# Mutating a minibinder against a DUF2190 protein

The surface covered by this binder was mostly loops, with small hydrophobic side chains and a phenylalanine set among lysines and aspartates. It belonged to a DUF2190 domain-containing protein from Phyllobacteriaceae, and the 66-residue minibinder met it with two helices. All structures and binding effects here were computed, and none was measured.

Target sequence: MLSNERNTKSRTANRRVVPVKAATVIFAGALVVNDAGKAAPGKTAAGLVGLGRAAETVDNTSGGKSIEIDAGTFLFGNSSADPVTAASIGKDVYIVDDETVAATSDTNARSVAGICFDVDDSGVWVTFA

Starting binder: SKEELLVKREASLEASKQARAEIYRQNGSGIDSPEAIEALNELEVKRFQSILQRFKQEREQRRQQQ

Folding the sequences together gives this model.
Amino acid sequence: MLSNERNTKSRTANRRVVPVKAATVIFAGALVVNDAGKAAPGKTAAGLVGLGRAAETVDNTSGGKSIEIDAGTFLFGNSSADPVTAASIGKDVYIVDDETVAATSDTNARSVAGICFDVDDSGVWVTFA
Amino acid sequence: SKEELLVKREASLEASKQARAEIYRQNGSGIDSPEAIEALNELEVKRFQSILQRFKQEREQRRQQQ
């Protein structure tokens, strides 16, 4: 708890580098998640956190690699089974896989990807912080 | 090559699915403790190697039939 002024550092970068999970391949453009401190492609599972879009393809099947991930707003596919609609704008959307989001968590089977910024015929615009 | 990368990706996704299902059965719904996370990671690597070899053999057999 502060008792005086703080010179809080800042930065404006929207890109981070995260170690990739073992035995993992991530394609450029994929929805990337944080899986207990390691980057992985988006998938239907609990306990994941959406990070953003992969800036590059990384083959980490030999281990020891990291990946650049962009925060921002990106277009992903809309689940046909659980579609995101205009009612979802401003709300959480959920990870189906590394290119697709859905409107609900499917009873906590899915993790949050990010916020629905917009949705149209081309898909879902998802914002990642 | 693109085909090699796709085979690896498919094997990785299948390994993750199998490993998470197995750990879930052992620990209920929680993969929260450091011990459970480490067990999951180890199993994913083990399953990946086995699945990758099976997928490679299946693709080689299809090529030889052509």

On the binder's first helix, L5, L6 and R9 covered the target's V25/F27 patch, while K8, R9 and R20 formed salt bridges with target D59, D98 and D35, respectively. On the second helix, E44 paired with target K21, and F48 rested against target A23 and T61. Each design was made from the running best, initially this starting binder, and compared with it.

Design 1. Applied to this binder, N to T at position 27 and N to E at position 41 were predicted to be roughly neutral for binding. Position 27, on the first helix, had no lasting target contact before or after. On the second helix, position 41 traded a glancing contact with target K21 for a salt bridge with target K38. Neither mutation was kept.

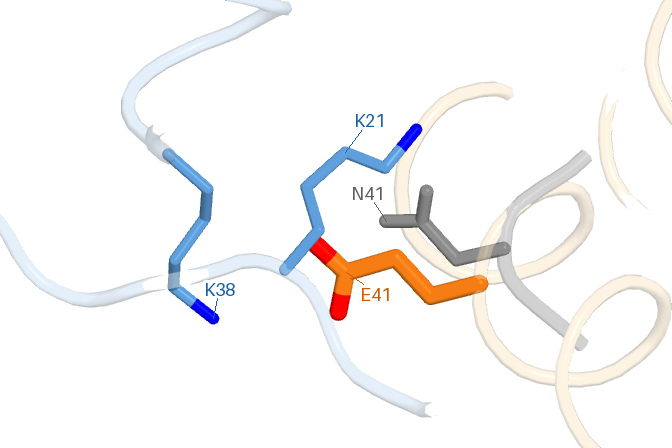
N to E at position 41, with the old side chain in gray, the new one in orange, and target K21 and K38 in blue. Throughout, dashed lines are the polar contacts of just the one model drawn; the text goes by what most predictions agree on, which may be fewer bonds.

Design 2. For this binder, R to Q at position 9 and E to K at position 44 were expected to hinder binding severely. No reliable bound arrangement emerged. Glutamine lacked the charge that had paired with target D98, and lysine put a positive charge where E44 had attracted target K21, so either mutation could have been responsible.

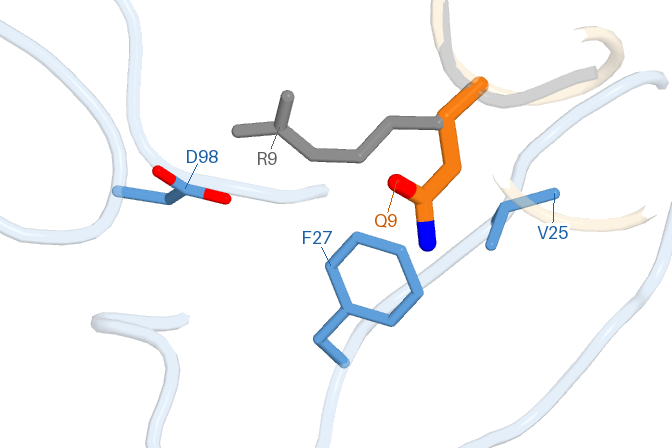
R to Q at position 9, overlaid on the earlier pose, with target V25, F27 and D98.

Design 3. Checked in silico, L to F at position 5 and F to Y at position 48 looked like a major downgrade. Binder F5 still touched target F27 and D59 but exchanged V25 for T57, and binder K8 lost its hydrogen bond to target T61. Y48 kept the old ring's partners. Extra bulk at either position may have disturbed the fit.

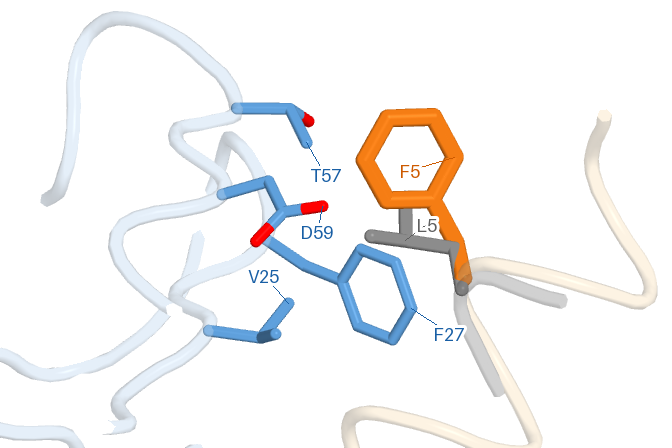
L to F at position 5, with target V25, F27, T57 and D59.

Design 4. The model output for E to A at position 44 and F to L at position 48 was greatly impaired binding. Alanine gave up the salt bridge to target K21, while leucine stayed against target A23 and T61. The first helix gained some packing but lost hydrogen bonds to target T61 and K43 and its contact with A45, suggesting a shift across the interface.

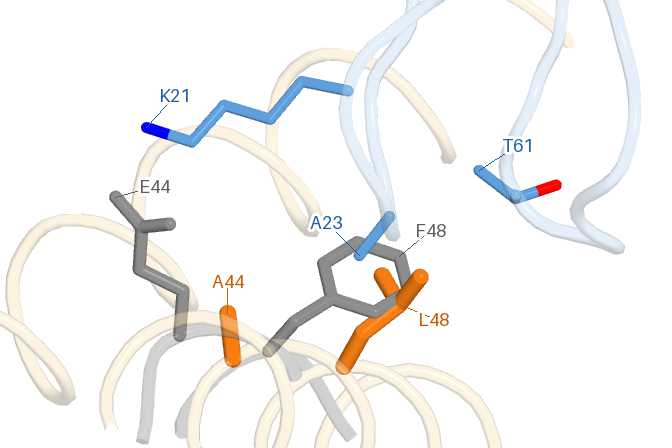
F to L at position 48 and E to A at position 44, with target K21, A23 and T61.

Design 5. Together, R to I at position 9 and N to K at position 41 were predicted to be highly detrimental to binding. The binder could not be placed with confidence. Isoleucine had no polar group to offer target D98, and the new lysine may have been repelled by target K21.

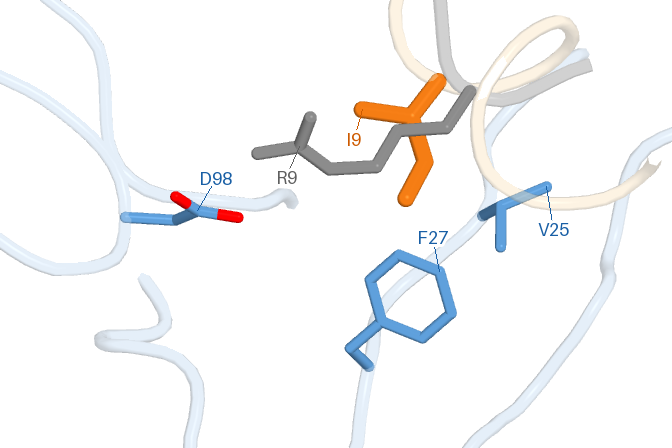
R to I at position 9, with target V25, F27 and D98.

Design 6. For this binder, A to T at position 36 and Q to E at position 53 were modelled as about binding-neutral. Both sat on the second helix and made no persistent target contact in either form, which probably explained the indifference. The starting binder remained the running best.

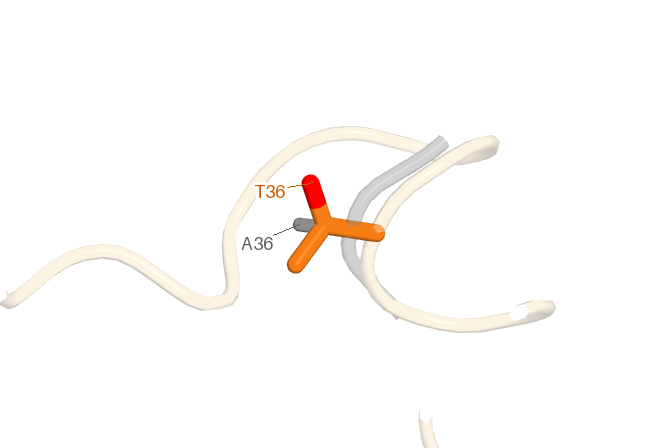
A to T at binder position 36, with no target residue near enough to draw.

Design 7. In silico, R to Y at position 9 and A to V at position 15 looked like a steep downgrade. Tyrosine removed the charge facing target D98, and valine put a branched side chain, less suited to helices, at a site with no regular target contact. Without a dependable model of the complex, the cause stayed unresolved.

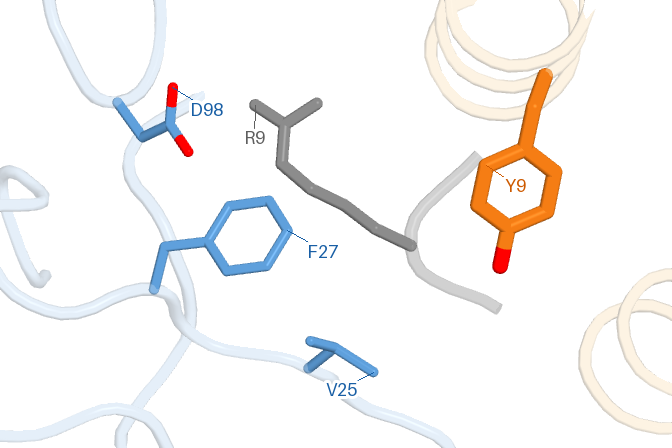
R to Y at position 9, overlaid on the earlier pose, with target V25, F27 and D98.

Design 8. The prediction for K to N at position 8 and R to V at position 9 was sharply impaired binding. The binder's placement became uncertain. Both long, positive side chains had been replaced with short, neutral ones, which plausibly left target D59 and D98 without partners.

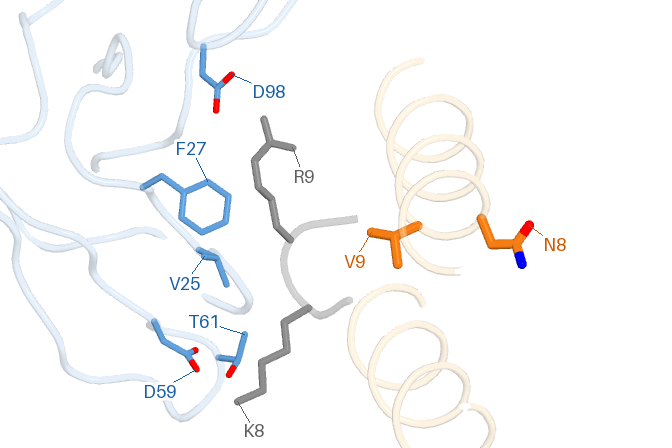
R to V at position 9 and K to N at position 8, overlaid on the earlier pose, with target V25, F27, D59, T61 and D98.

Design 9. Applied together, L to P at position 5 and S to L at position 12 were predicted to be very harmful to binding. No convincing complex was found. Proline may have distorted the helix where L5 had covered target V25 and F27, and leucine could not replace the serine's hydrogen bond to the backbone of target A23.

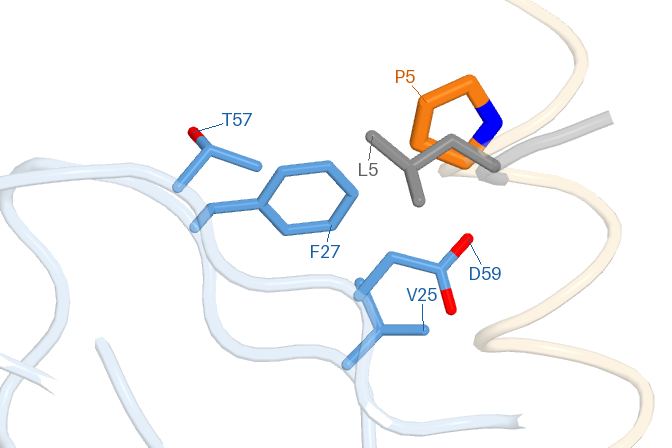
L to P at position 5, with target V25, F27, T57 and D59.

Design 10. For this binder, K to R at position 8 and R to Y at position 9 were expected to help binding. R8 kept the salt bridge to target D59 and the packing against T61, though not the hydrogen bond. Y9 lay against target V25 and F27 and hydrogen-bonded to D98, a plausible match for a hydrophobic patch with an acidic edge. The same tyrosine had appeared in design 7, so the accompanying mutation evidently mattered. This design became the running best.

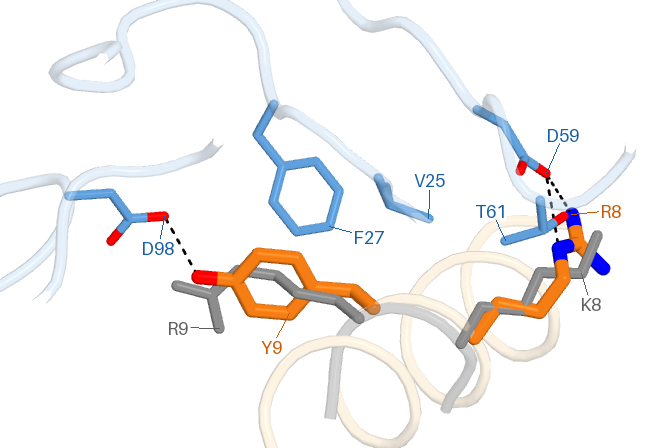
R to Y at position 9 and K to R at position 8, with target V25, F27, D59, T61 and D98.

Design 11. Checked computationally, Y to F at position 24 and V to I at position 45 looked like a large downgrade. No trustworthy pose resulted. Binder Y24 had only grazed target A46, as V45 had target A22 and A23, and such faint contacts did not explain the loss.

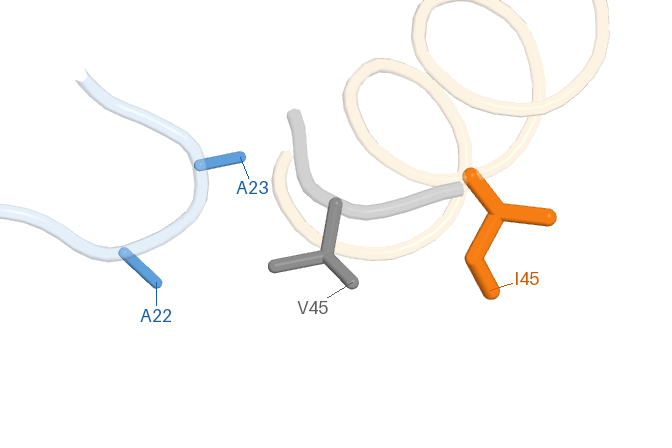
V to I at position 45, overlaid on the earlier pose, with target A22 and A23.

Design 12. The model output for R to S at position 20 and V to A at position 45 was much weaker binding. Although close to target K21 and K43, binder R20 had paired with target D35, leaned on A45 and hydrogen-bonded to the A46 backbone. Serine, probably too short, merely brushed target K43. Binder position 45 stayed marginal, and N41 lost the hydrogen bond to target K21 that it made in the running best.

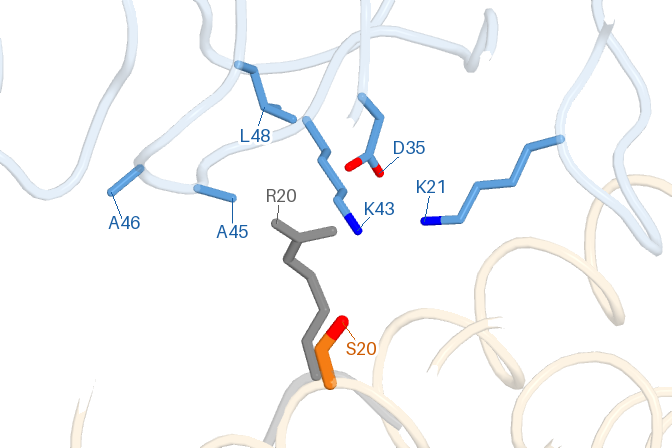
R to S at position 20, with target K21, D35, K43, A45, A46 and L48.

Design 13. Applied to the running best, I to M at position 37 and F to R at position 48 were predicted to be strongly detrimental. The binding geometry was left unclear. These second-helix positions had supplied nonpolar packing, I37 against target A36 and F48 against target A23 and T61, and a charged arginine probably suited that role poorly.

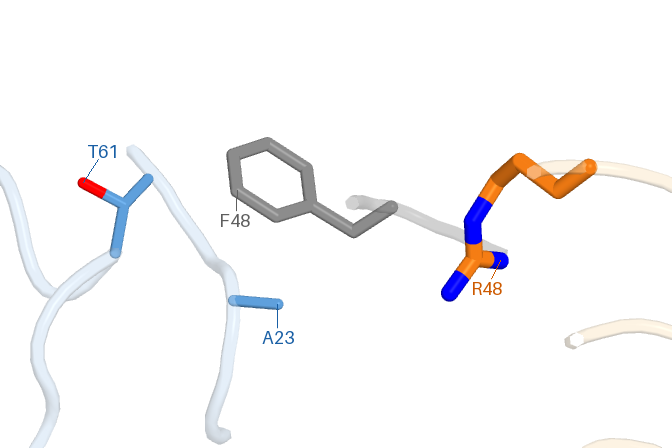
F to R at position 48, overlaid on the earlier pose, with target A23 and T61.

Design 14. For this binder, Y to D at position 9 and N to S at position 41 were expected to hinder binding badly. The model settled on no credible arrangement. Aspartate removed the ring covering target V25 and F27 and may have repelled D98, while serine may have fallen short of target K21.

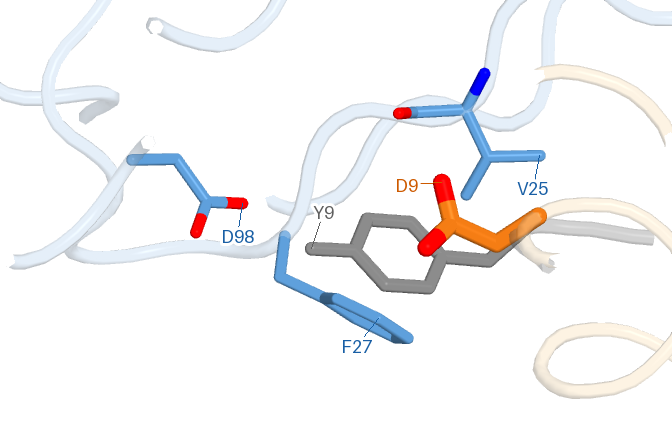
Y to D at position 9, overlaid on the earlier pose, with target V25, F27 and D98.

Design 15. Checked in silico, Y to S at position 9 and R to Y at position 20 looked like a severe downgrade. S9 still touched target V25 and F27 but no longer bonded to D98. Y20 lay against target K43 and A45 and offered D35 a hydrogen bond in place of a salt bridge. A new hydrogen bond from binder Y24 to the target's A46 backbone apparently could not compensate.

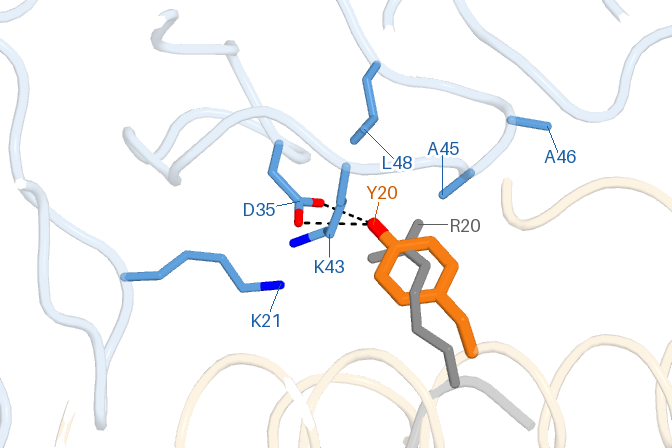
R to Y at position 20, with target K21, D35, K43, A45, A46 and L48.

Design 16. The computed result for S to H at position 16 and N to H at position 41 was heavily impaired binding. The complex could not be modelled reliably. The old side chains had hydrogen-bonded to target K43 and K21, respectively, and histidine rings may have had the wrong shape to do so.

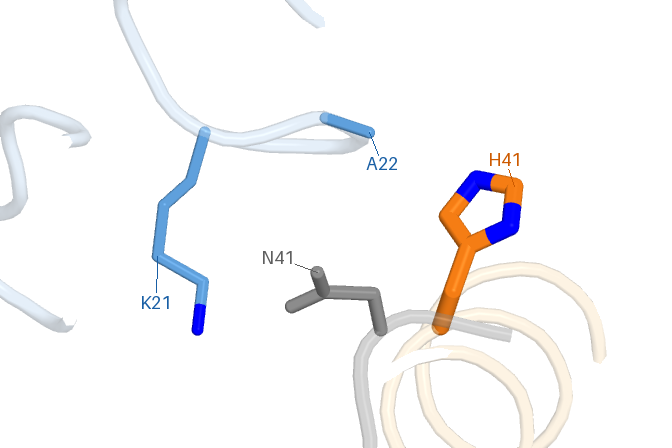
N to H at position 41, overlaid on the earlier pose, with target K21 and A22.

Design 17. Together, S to E at position 16 and Y to E at position 24 were predicted to be about neutral for binding. E16 formed salt bridges with target K21 and K43, but it also approached the negative D35, and binder N41 lost its bond to target K21. These effects may have cancelled. E24 had no lasting target contact, and neither mutation was kept.

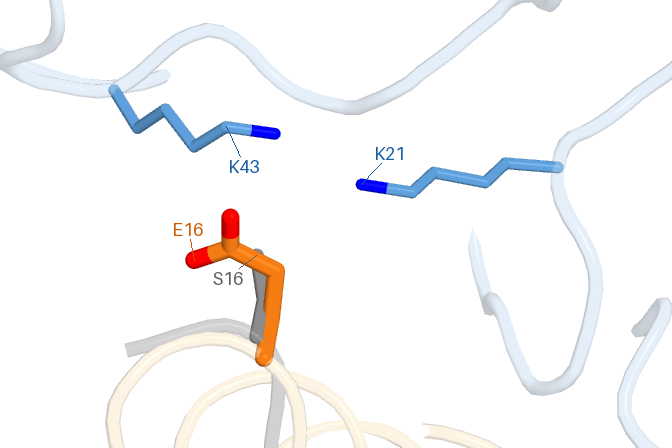
S to E at position 16, with target K21 and K43.

Design 18. For this binder, L to R at position 13 and Y to I at position 24 were expected to help binding. On the first helix, L13 had scarcely reached target P41. Arginine packed against it, hydrogen-bonded to the target's G42 backbone and formed a salt bridge with D98. Since I24 did not engage the target, R13 seemed the likelier contributor, though it was never tested alone. Both mutations entered the running best.

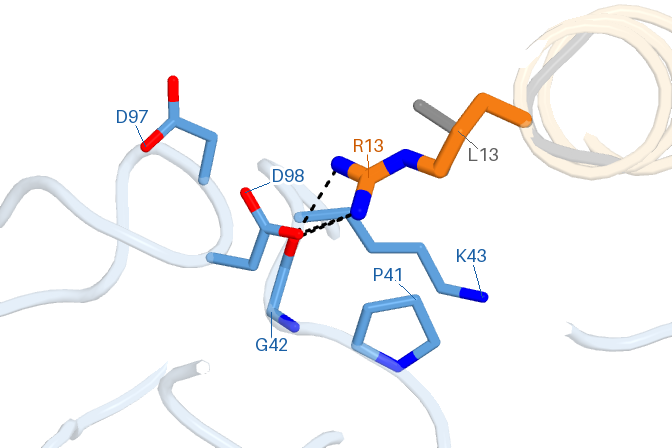
L to R at position 13, with target P41, G42, K43, D97 and D98.

Design 19. In silico, S to G at position 29 and N to E at position 41 looked like a wash. Position 29, in a binder loop, held no steady contact either way. E41 exchanged the hydrogen bond to target K21 for packing on A22 and a salt bridge with K38, apparently an even trade, much as in design 1. The running best was unchanged.

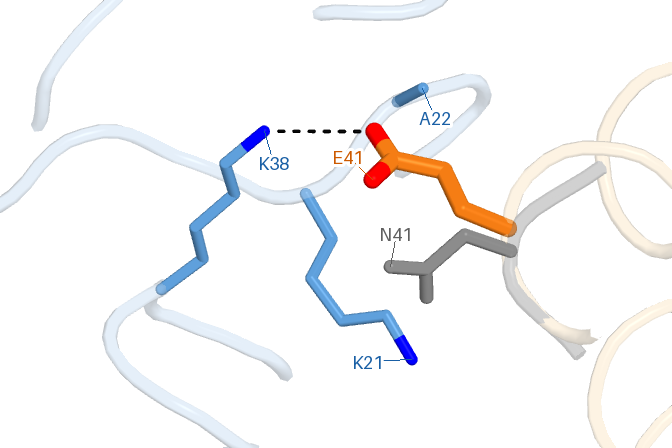
N to E at position 41, with target K21, A22 and K38.

The best binder overall was design 18, which carried K to R at position 8, R to Y at position 9, L to R at position 13 and Y to I at position 24. It was predicted to bind far better than the starting binder, and its interface was modelled with confidence.

Final binder: SKEELLVRYEASREASKQARAEIIRQNGSGIDSPEAIEALNELEVKRFQSILQRFKQEREQRRQQQ

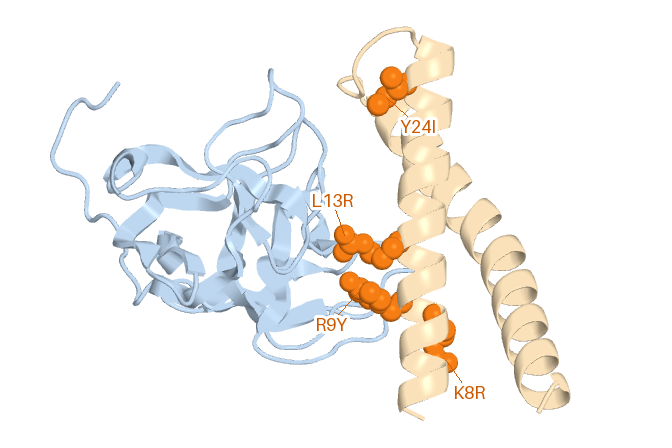
The final complex, with the target in pale blue, the binder in pale orange and the side chains that differ from the start as orange spheres.

Along the binder's first helix, the predictions favored leucines at positions 5 and 6 over the target's V25/F27 patch, and tyrosine at 9 to cover that patch while reaching D98. The tyrosine was favored in the company of arginine at 8, which faced target D59. Long, positive side chains at 13 and 20 served target D98 and D35. Serines at 12 and 16 supplied hydrogen bonds to the target's A23 backbone and K43, with glutamate also tolerated at 16.

On the second helix, the favored design kept isoleucine at 37 and phenylalanine at 48 against small target side chains, and glutamate at 44 opposite target K21. Position 41 accepted asparagine or glutamate.

Because mutations came in pairs, the warnings were less certain for any single position. The predictions disfavored designs that shortened positions 8, 9 or 20, put tyrosine at 20, placed lysine near target K21, or replaced binder L5, S12 or F48. Even a conservative pair of mutations at the edge of the interface could carry a large predicted cost.